# Tuning an antibody against SERP1418

The target is the UPF0435 protein SERP1418 from Staphylococcus epidermidis.

Target sequence: MSLSNEEMISNIRQKLNIVNQALFNPEKFKSTPHQDISEIYEFVMSKDSFSPSEVTAIADHLGQLRQDMED

Starting antibody Fv, numbered sequentially along each chain: VH: QVQLVQSGAEVKKPGSSVKVSCKASGYTFTKGTMNWVRQAPGQGLEYLGIILPSLDMSNYNEKFKGRVTITADKSTSTAYMELSSLRSEDTAVYYCARRARNRRTGSYGIEVWGQGTMVTVSS VL: DVVMTQSPLSLPVTLGQPASISCRSSQSLLHSDDQSLLYWFQQRPGQSPRRLIYQASNRDSGVPDRFSGSGSGTDFTLKISRVEAEDVGVYYCMQSLRLLVTFGQGTKLEIK

Modelled complex:
């Protein structure tokens, strides 16, 4: 059984130790194509730890996925 | 138009390493992943791994983990694949291939291939 | 790992006759938006692979309409309605459900 978009975003947030839940709100990704989320999910879950710059890059990537949807 | 241009053929000795380059043009390099696939003479396609240049993150086929390294240089829109501890069985054509995220078509598969780089491993 | 199995592996066909290639995956390739992430490639002798079909049934731009893809979930078919001499080559299916893709073994199409 595959994870939902919200489950994947929640797991990413937990893996990155994000305290500010508004930054990675799973609700905002309900309508994002599942493949877009699963791609970044698999990259994030394959890596043990992340630098602050890597966390920023992941956040920017997720933000870009939201912008592409609104267009 | 999207193009992937690879470095030239190489002849290597067993135990050495090879690094193949793949220069991308005609699209935003960070908007998709770069994939590496090889094909031994007369054989099928075998997947090596993937990089997402925007995150500088790679993932590898377990068969090659420990011997393959895939990197990218965003400033030159170039991906690299390095295979170490070469054996004669590594003789193959090595391809880079782009997988783009395309929301309009939903096309999440490999779509464009490089011309291939022949790597011959012999003593 | 998602294992992709093609049949037949060798396919001699009379010019002008139809051809059919089967691809079966070890897991469903259907993802949450009802698309099967299954792709077909053609590799002509001496050339790089060329994508023919994306997401099981959609022809790529410039691919002749004699090529069609069908199937969903685990069982997929590539059909050529009337084989032409230029269709000689090896055909591969590929899954892209997982980050790490896998290919079928290939089907070598020849004119007999």
């Amino acid at each position: 059984m595959s994870l939902s978009n919200e489950e994947m975003i929640s797991n990413i947030r937990q893996k990155l130790n994000i305290v500010n839940q508004a930054l990675f709100n799973p609700e905002k990704f309900k309508s994002t194509p599942h493949q877009d989320i699963s791609e970044i999910y698999e990259f994030v879950m394959s890596k043990d730890s992340f630098s602050p710059s890597e966390v920023t890059a992941i956040a920017d990537h997720l933000g870009q996925l939201r912008q592409d949807m609104e267009d | 138009q999207v193009q992937l241009v690879q470095s030239g053929a190489e002849v290597k000795k067993p135990g050495s390493s090879v690094k193949v380059s793949c220069k991308a043009s005609g699209y935003t390099f960070t908007k998709g992943t770069m994939n590496w696939v090889r094909q031994a003479p007369g054989q099928g396609l075998e997947y090596l791994g993937i990089i997402l240049p925007s995150l500088d993150m790679s993932n590898y086929n377990e068969k090659f983990k420990g011997r393959v390294t895939i990197t990218a240089d965003k400033s030159t829109s170039t991906a690299y694949m390095e295979l170490s501890s070469l054996r004669s069985e590594d003789t193959a054509v090595y391809y880079c291939a782009r997988r783009a995220r395309n929301r309009r078509t939903g096309s999440y598969g490999i779509e464009v291939w490089g011309q291939g780089t022949m790597v011959t491993v012999s003593s | 790992d998602v294992v992709m199995t093609q049949s037949p592996l060798s396919l001699p066909v009379t010019l002008g006759q139809p051809a059919s290639i089967s691809c079966r995956s070890s897991q469903s390739l259907l993802h949450s938006d009802d698309q099967s992430l299954l792709y077909w490639f053609q590799q002509r002798p001496g050339q790089s692979p060329r994508r023919l079909i994306y997401q099981a049934s959609n022809r790529d731009s410039g691919v002749p309409d004699r090529f069609s893809g069908s199937g969903s979930g685990t069982d997929f078919t590539l059909k050529i309605s009337r084989v032409e001499a230029e269709d000689v080559g090896v055909y591969y299916c590929m899954q892209s459900l997982r980050l790490l893709v896998t290919f079928g073994q290939g089907t070598k199409l020849e004119i007999k």

Every structure and binding effect described here is a computational prediction, not a measurement.

## Heavy CDR3 and its neighbours

Step 1 pairs heavy Ser54→Asn with heavy Arg103→Phe. The serine grazes target Ala57 and His61; the arginine rests against target Asp68 and Met69. Does binding drop?

Prediction: No, it holds steady. Asn54 hydrogen-bonds to target His61 and Phe103 also reaches target Pro33 and Asp36, without net benefit. The start remains the parent, the best design so far.

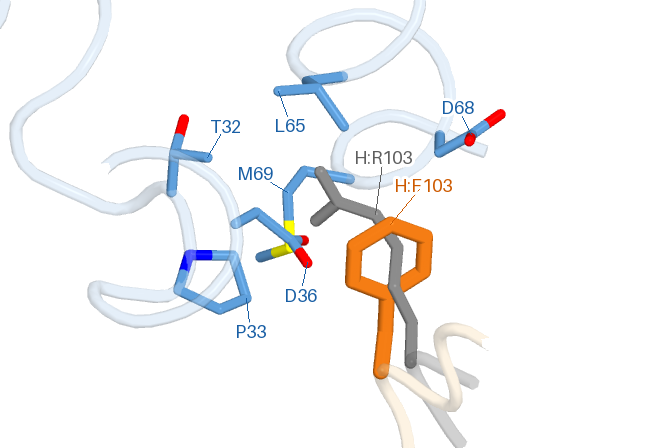
Heavy Arg103→Phe, with the old side chain gray, the new one orange, and target residues including Pro33 and Met69 blue. Dashes in these pictures mark polar contacts in a single prediction; a bond that most other predictions lack is treated as absent in the text.

Step 2 combines heavy Arg103→Trp with heavy Lys31→Asn, replacing a lysine that skims target Gln64 and Asp68. Might this variant bind more poorly?

Prediction: Yes, poorer binding is expected. Asn31 has no lasting contact, and Trp103 meets target Pro33 and Met69. Removing two positive charges near target Asp68 may be the cost.

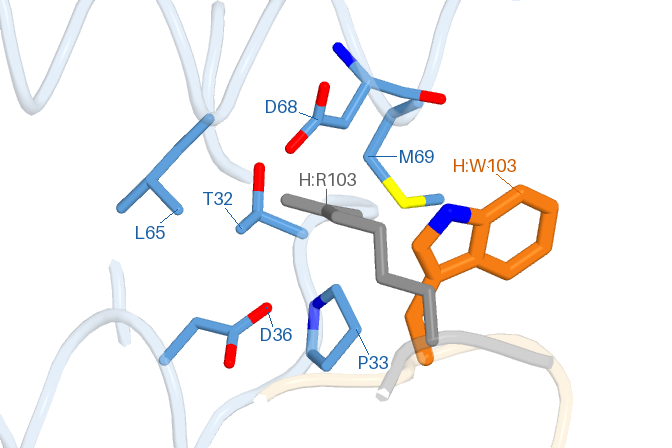
Heavy Arg103→Trp beside target Pro33, Asp68 and Met69.

Step 3 makes heavy Arg103→Tyr and heavy Leu55→Met. The leucine sits against target Ile40, Ala57 and Ile58. Is the pair affinity-enhancing, affinity-reducing or affinity-neutral?

Prediction: Affinity-neutral. Met55 trades target Ala57 for Phe43 and His61. Tyr103 hydrogen-bonds to target Asp68, perhaps offsetting the lost charge. The parent stays.

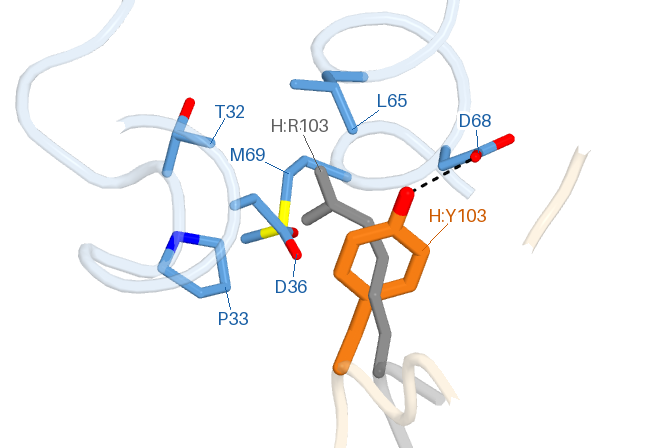
Heavy Arg103→Tyr beside target Asp36, Leu65 and Asp68.

## The hydrophobic patch and its rim

Step 4 joins heavy Leu55→Ile, in CDR2, with light Ser32→Gly, removing a side chain that touches target His34. Does binding fall?

Prediction: No, it climbs, and both swaps carry forward. Ile55 keeps leucine's partners and adds target Phe43 and His61, while Gly32 makes no consistent contact. Isoleucine's branching may suit this greasy patch, though glycine's flexibility could also contribute.

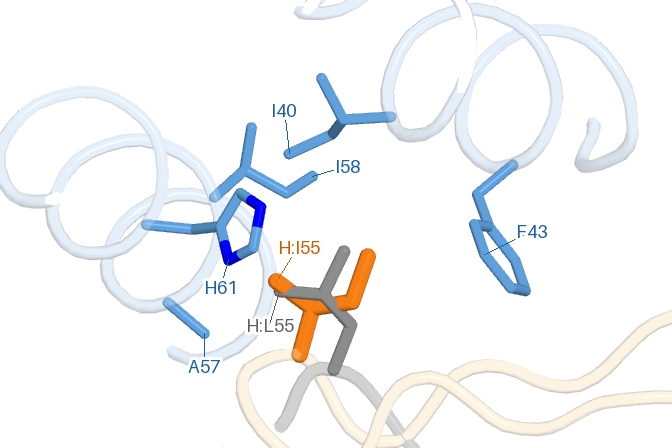
Heavy Leu55→Ile among target Ile40, Phe43, Ala57, Ile58 and His61.

Step 5 makes heavy Gly32→Arg and light Leu97→Tyr. The glycine has no regular partner, and the leucine only brushes target Glu42. Should we expect poorer binding?

Prediction: No; it should bind better, and both swaps join the parent. Tyr97 hydrogen-bonds to the backbone of target Met1, and heavy Thr33 settles against target Glu39 and Phe43. Arg32 finds no fixed partner, but its charge may complement this acidic target.

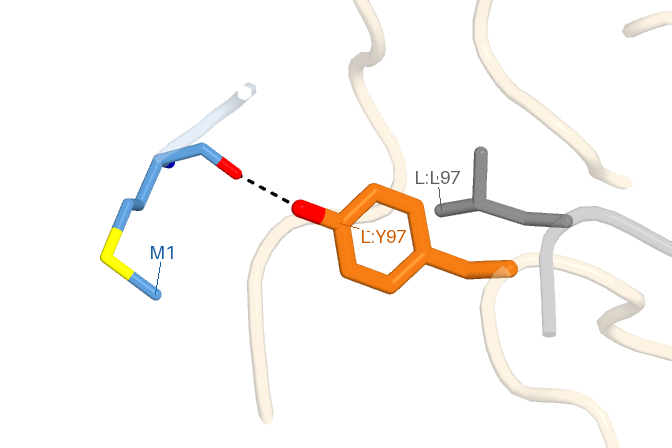
Light Leu97→Tyr beside target Met1.

Step 6 tries heavy Leu52→Ser and heavy Tyr108→Arg. The leucine lies against target Phe43 and His61, the tyrosine against target Gln35. Is affinity enhanced, reduced or unchanged?

Prediction: Sharply reduced. Arg108 gains a salt bridge to target Glu42, but Ser52 loses target His61, and heavy Arg101 loses its bridge to target Asp36. A small polar residue may cover the patch poorly, although either swap could be responsible.

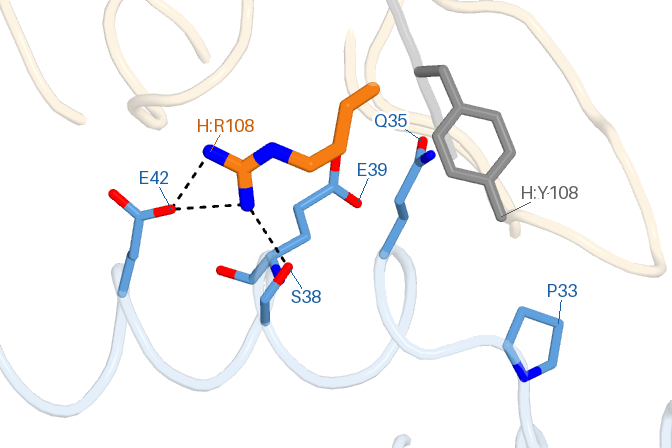
Heavy Tyr108→Arg near target Gln35, Ser38 and Glu42.

Step 7 introduces heavy Ile55→Phe and heavy Met57→Tyr. Both old residues touch target Phe43 and Ile58, with methionine also reaching target Lys47, Phe50 and Glu54. Does binding drop?

Prediction: Yes, it drops. The antibody shifts, Tyr57 lies against target Glu42, Phe43 and Ser46, and heavy Thr33, Ile50 and Leu52 all lose target Phe43. Two rings together are probably too bulky here. The parent stays.

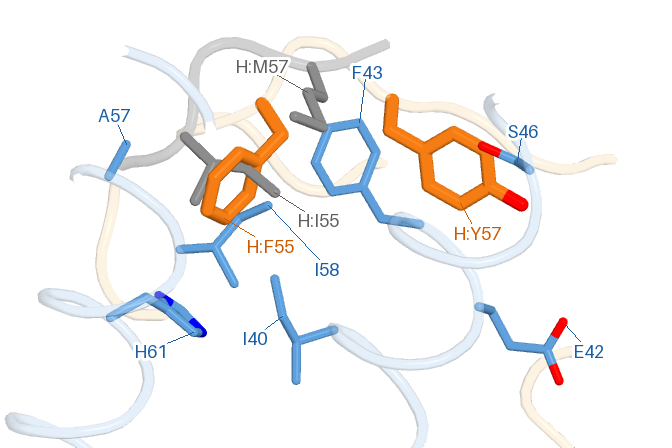
Heavy Ile55→Phe and Met57→Tyr around target Phe43, Ser46 and Ile58.

## The CDR1 loops and the acidic tail

Step 8 is light His31→Asp alone, where histidine leans on target Gln35. Might binding suffer?

Prediction: No; it should improve slightly, making this the parent. Asp31 now contacts target His34, a plausible partner for a carboxylate. Elsewhere, heavy Arg32, Arg101 and Asn102 engage Asp71 in the target's tail, so the benefit may be indirect.

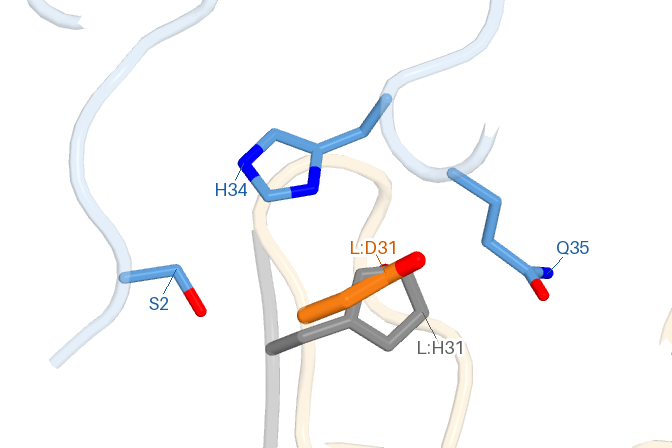
Light His31→Asp near target Ser2, His34 and Gln35.

Step 9, heavy Thr33→Ser, removes a methyl group from a residue touching target Glu39 and Phe43. How should we categorise its effect on affinity?

Prediction: Neutral, so threonine stays. Ser33 hydrogen-bonds to target Glu39, which may compensate for the lost packing.

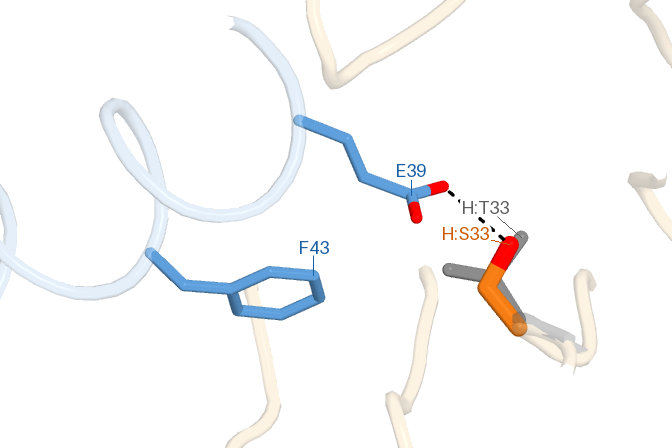
Heavy Thr33→Ser beside target Glu39 and Phe43.

Step 10 combines heavy Arg101→Asn and light Gly32→Lys. The arginine forms salt bridges with target Asp36, Asp68 and Glu70; the glycine's backbone hydrogen-bonds to target His34. Does binding weaken?

Prediction: Yes, it weakens. Asn101 manages only a hydrogen bond to target Asp36, while Lys32 meets target Ser2 and His34. Dismantling the charge network is the likely cost, though the lysine may share the blame.

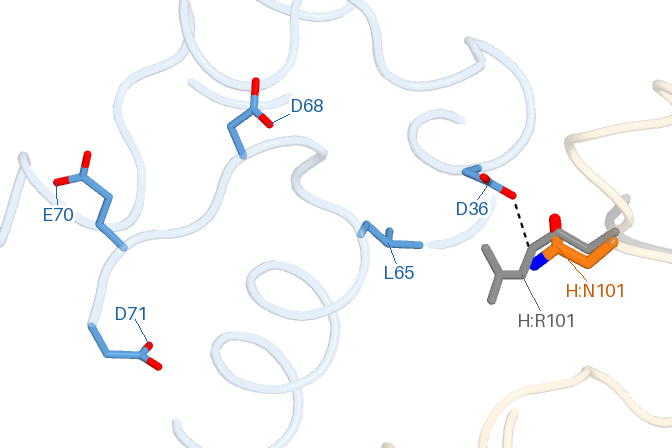
Heavy Arg101→Asn among target Asp36, Asp68, Glu70 and Asp71.

## Around heavy CDR2

Step 11 makes heavy Leu52→Met, beside target Phe43 and His61, and light Tyr39→Glu, where tyrosine just reaches target Gln35. Might this variant bind less well?

Prediction: No; binding should be similar. Met52 keeps both partners and adds target Glu39 and Ile40, while light Glu39 holds no contact. Methionine seems a workable hydrophobic substitute, but neither swap is kept.

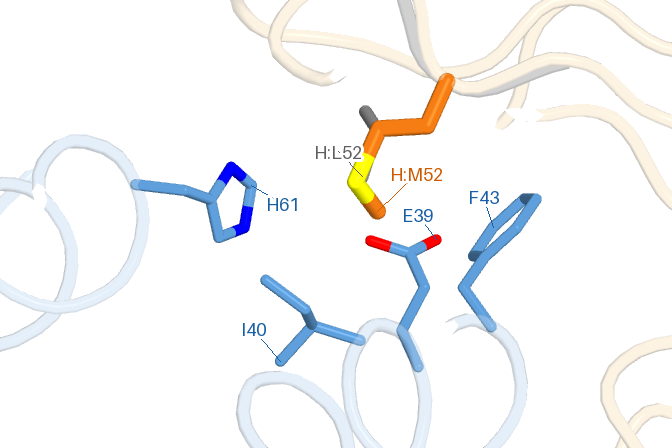
Heavy Leu52→Met among target Glu39, Ile40, Phe43 and His61.

Step 12 pairs heavy Lys31→Ser with heavy Ser58→Thr. The lysine now bridges to target Asp68, and the serine grazes target Phe43. Enhancing, reducing or neutral for affinity?

Prediction: Neutral, leaving the parent unchanged. Ser31 and Thr58 merely skim target Met69 and Phe43, respectively. A new salt bridge from heavy Arg98 to target Asp71 may replace the lost one.

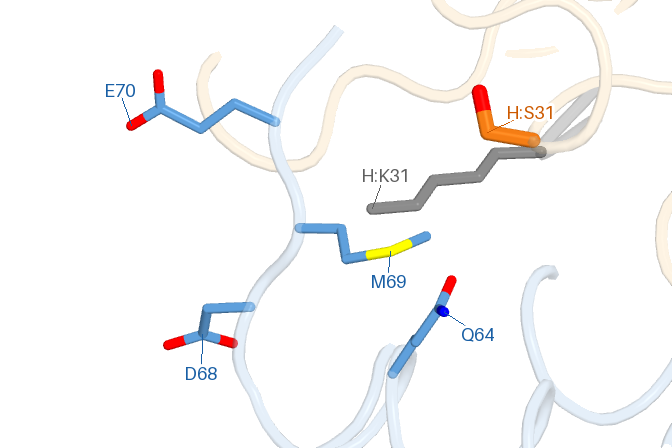
Heavy Lys31→Ser near target Gln64, Asp68 and Met69.

## The polar edges

Step 13 revisits heavy Thr33→Ser, by target Glu39 and Phe43, alongside light Asp31→Asn, against target His34. Does binding decline?

Prediction: No, it holds, and the parent stays. Ser33 again hydrogen-bonds to target Glu39, and Asn31 keeps target His34, suggesting that negative charge is dispensable there.

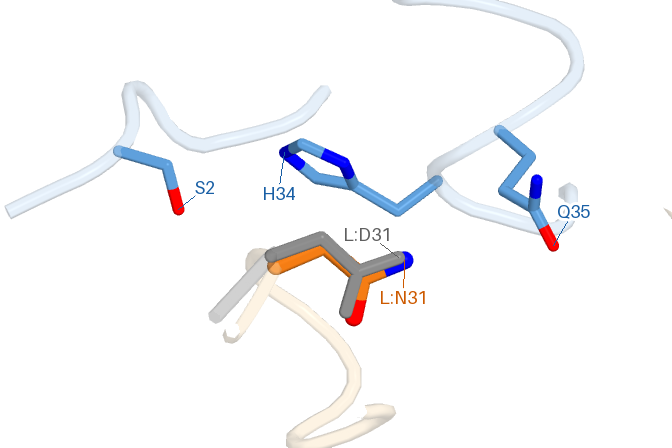
Light Asp31→Asn near target Ser2, His34 and Gln35.

Step 14 changes that same neighbour of target His34 with light Asp31→Thr. Is poorer binding likely?

Prediction: Yes, it is expected to bind more weakly. Thr31 only brushes target Ser2 and His34. Histidine, aspartate and asparagine all rest against this stretch of the target, so threonine may lack the reach.

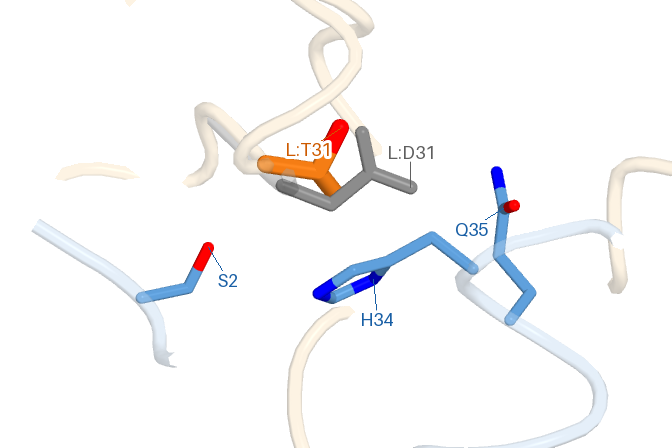
Light Asp31→Thr near target Ser2, His34 and Gln35.

Step 15 is heavy Arg104→Tyr, replacing a CDR3 residue with no stable target contact. Does it enhance, reduce or preserve affinity?

Prediction: Affinity is preserved, and the swap is left behind. Tyr104 settles on target Met69, but heavy Arg32 and Arg101 lose bonds to target Asp71, possibly cancelling the gain.

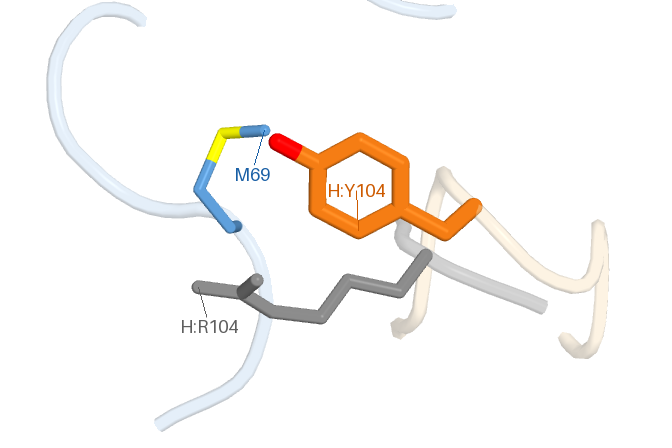
Heavy Arg104→Tyr beside target Met69.

## The whole interface

The best design comes from step 8 and is predicted to bind far better than the start. It carries heavy Gly32→Arg and Leu55→Ile, plus light His31→Asp, Ser32→Gly and Leu97→Tyr.

Final sequence: VH: QVQLVQSGAEVKKPGSSVKVSCKASGYTFTKRTMNWVRQAPGQGLEYLGIILPSIDMSNYNEKFKGRVTITADKSTSTAYMELSSLRSEDTAVYYCARRARNRRTGSYGIEVWGQGTMVTVSS VL: DVVMTQSPLSLPVTLGQPASISCRSSQSLLDGDDQSLLYWFQQRPGQSPRRLIYQASNRDSGVPDRFSGSGSGTDFTLKISRVEAEDVGVYYCMQSYRLLVTFGQGTKLEIK

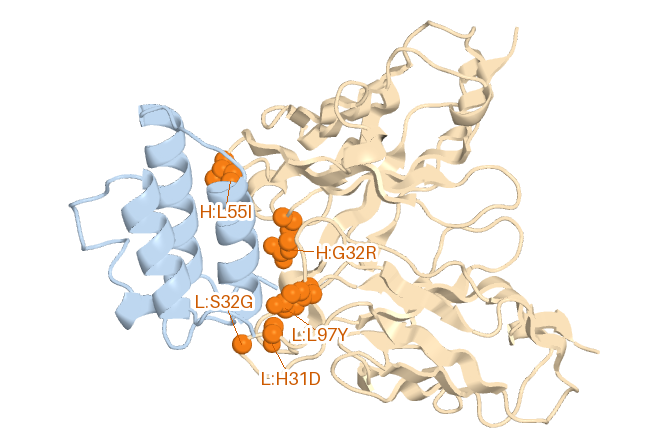
The final complex, with the target pale blue, the antibody pale orange and side chains that differ from the start as orange spheres.

The predictions favor nonaromatic hydrophobic side chains at heavy 50, 52, 55 and 57, gathered around target Phe43. Beside them, they favor positive charge: heavy Arg32, Arg101 and Arg103 together engage target Asp36 and the acidic tail, although phenylalanine or tyrosine at heavy 103 is tolerated in paired swaps.

On the light chain, they favor aspartate or asparagine at 31 and glycine at 32 beside target His34. The best model also pairs light Tyr97 with the target's N-terminus and light Arg98 with target Glu42.

They argue against threonine at light 31 and rings at both heavy 55 and 57. With less certainty, because each came with another swap, they also discourage serine at heavy 52, asparagine at heavy 101, tryptophan at heavy 103 and arginine at heavy 108.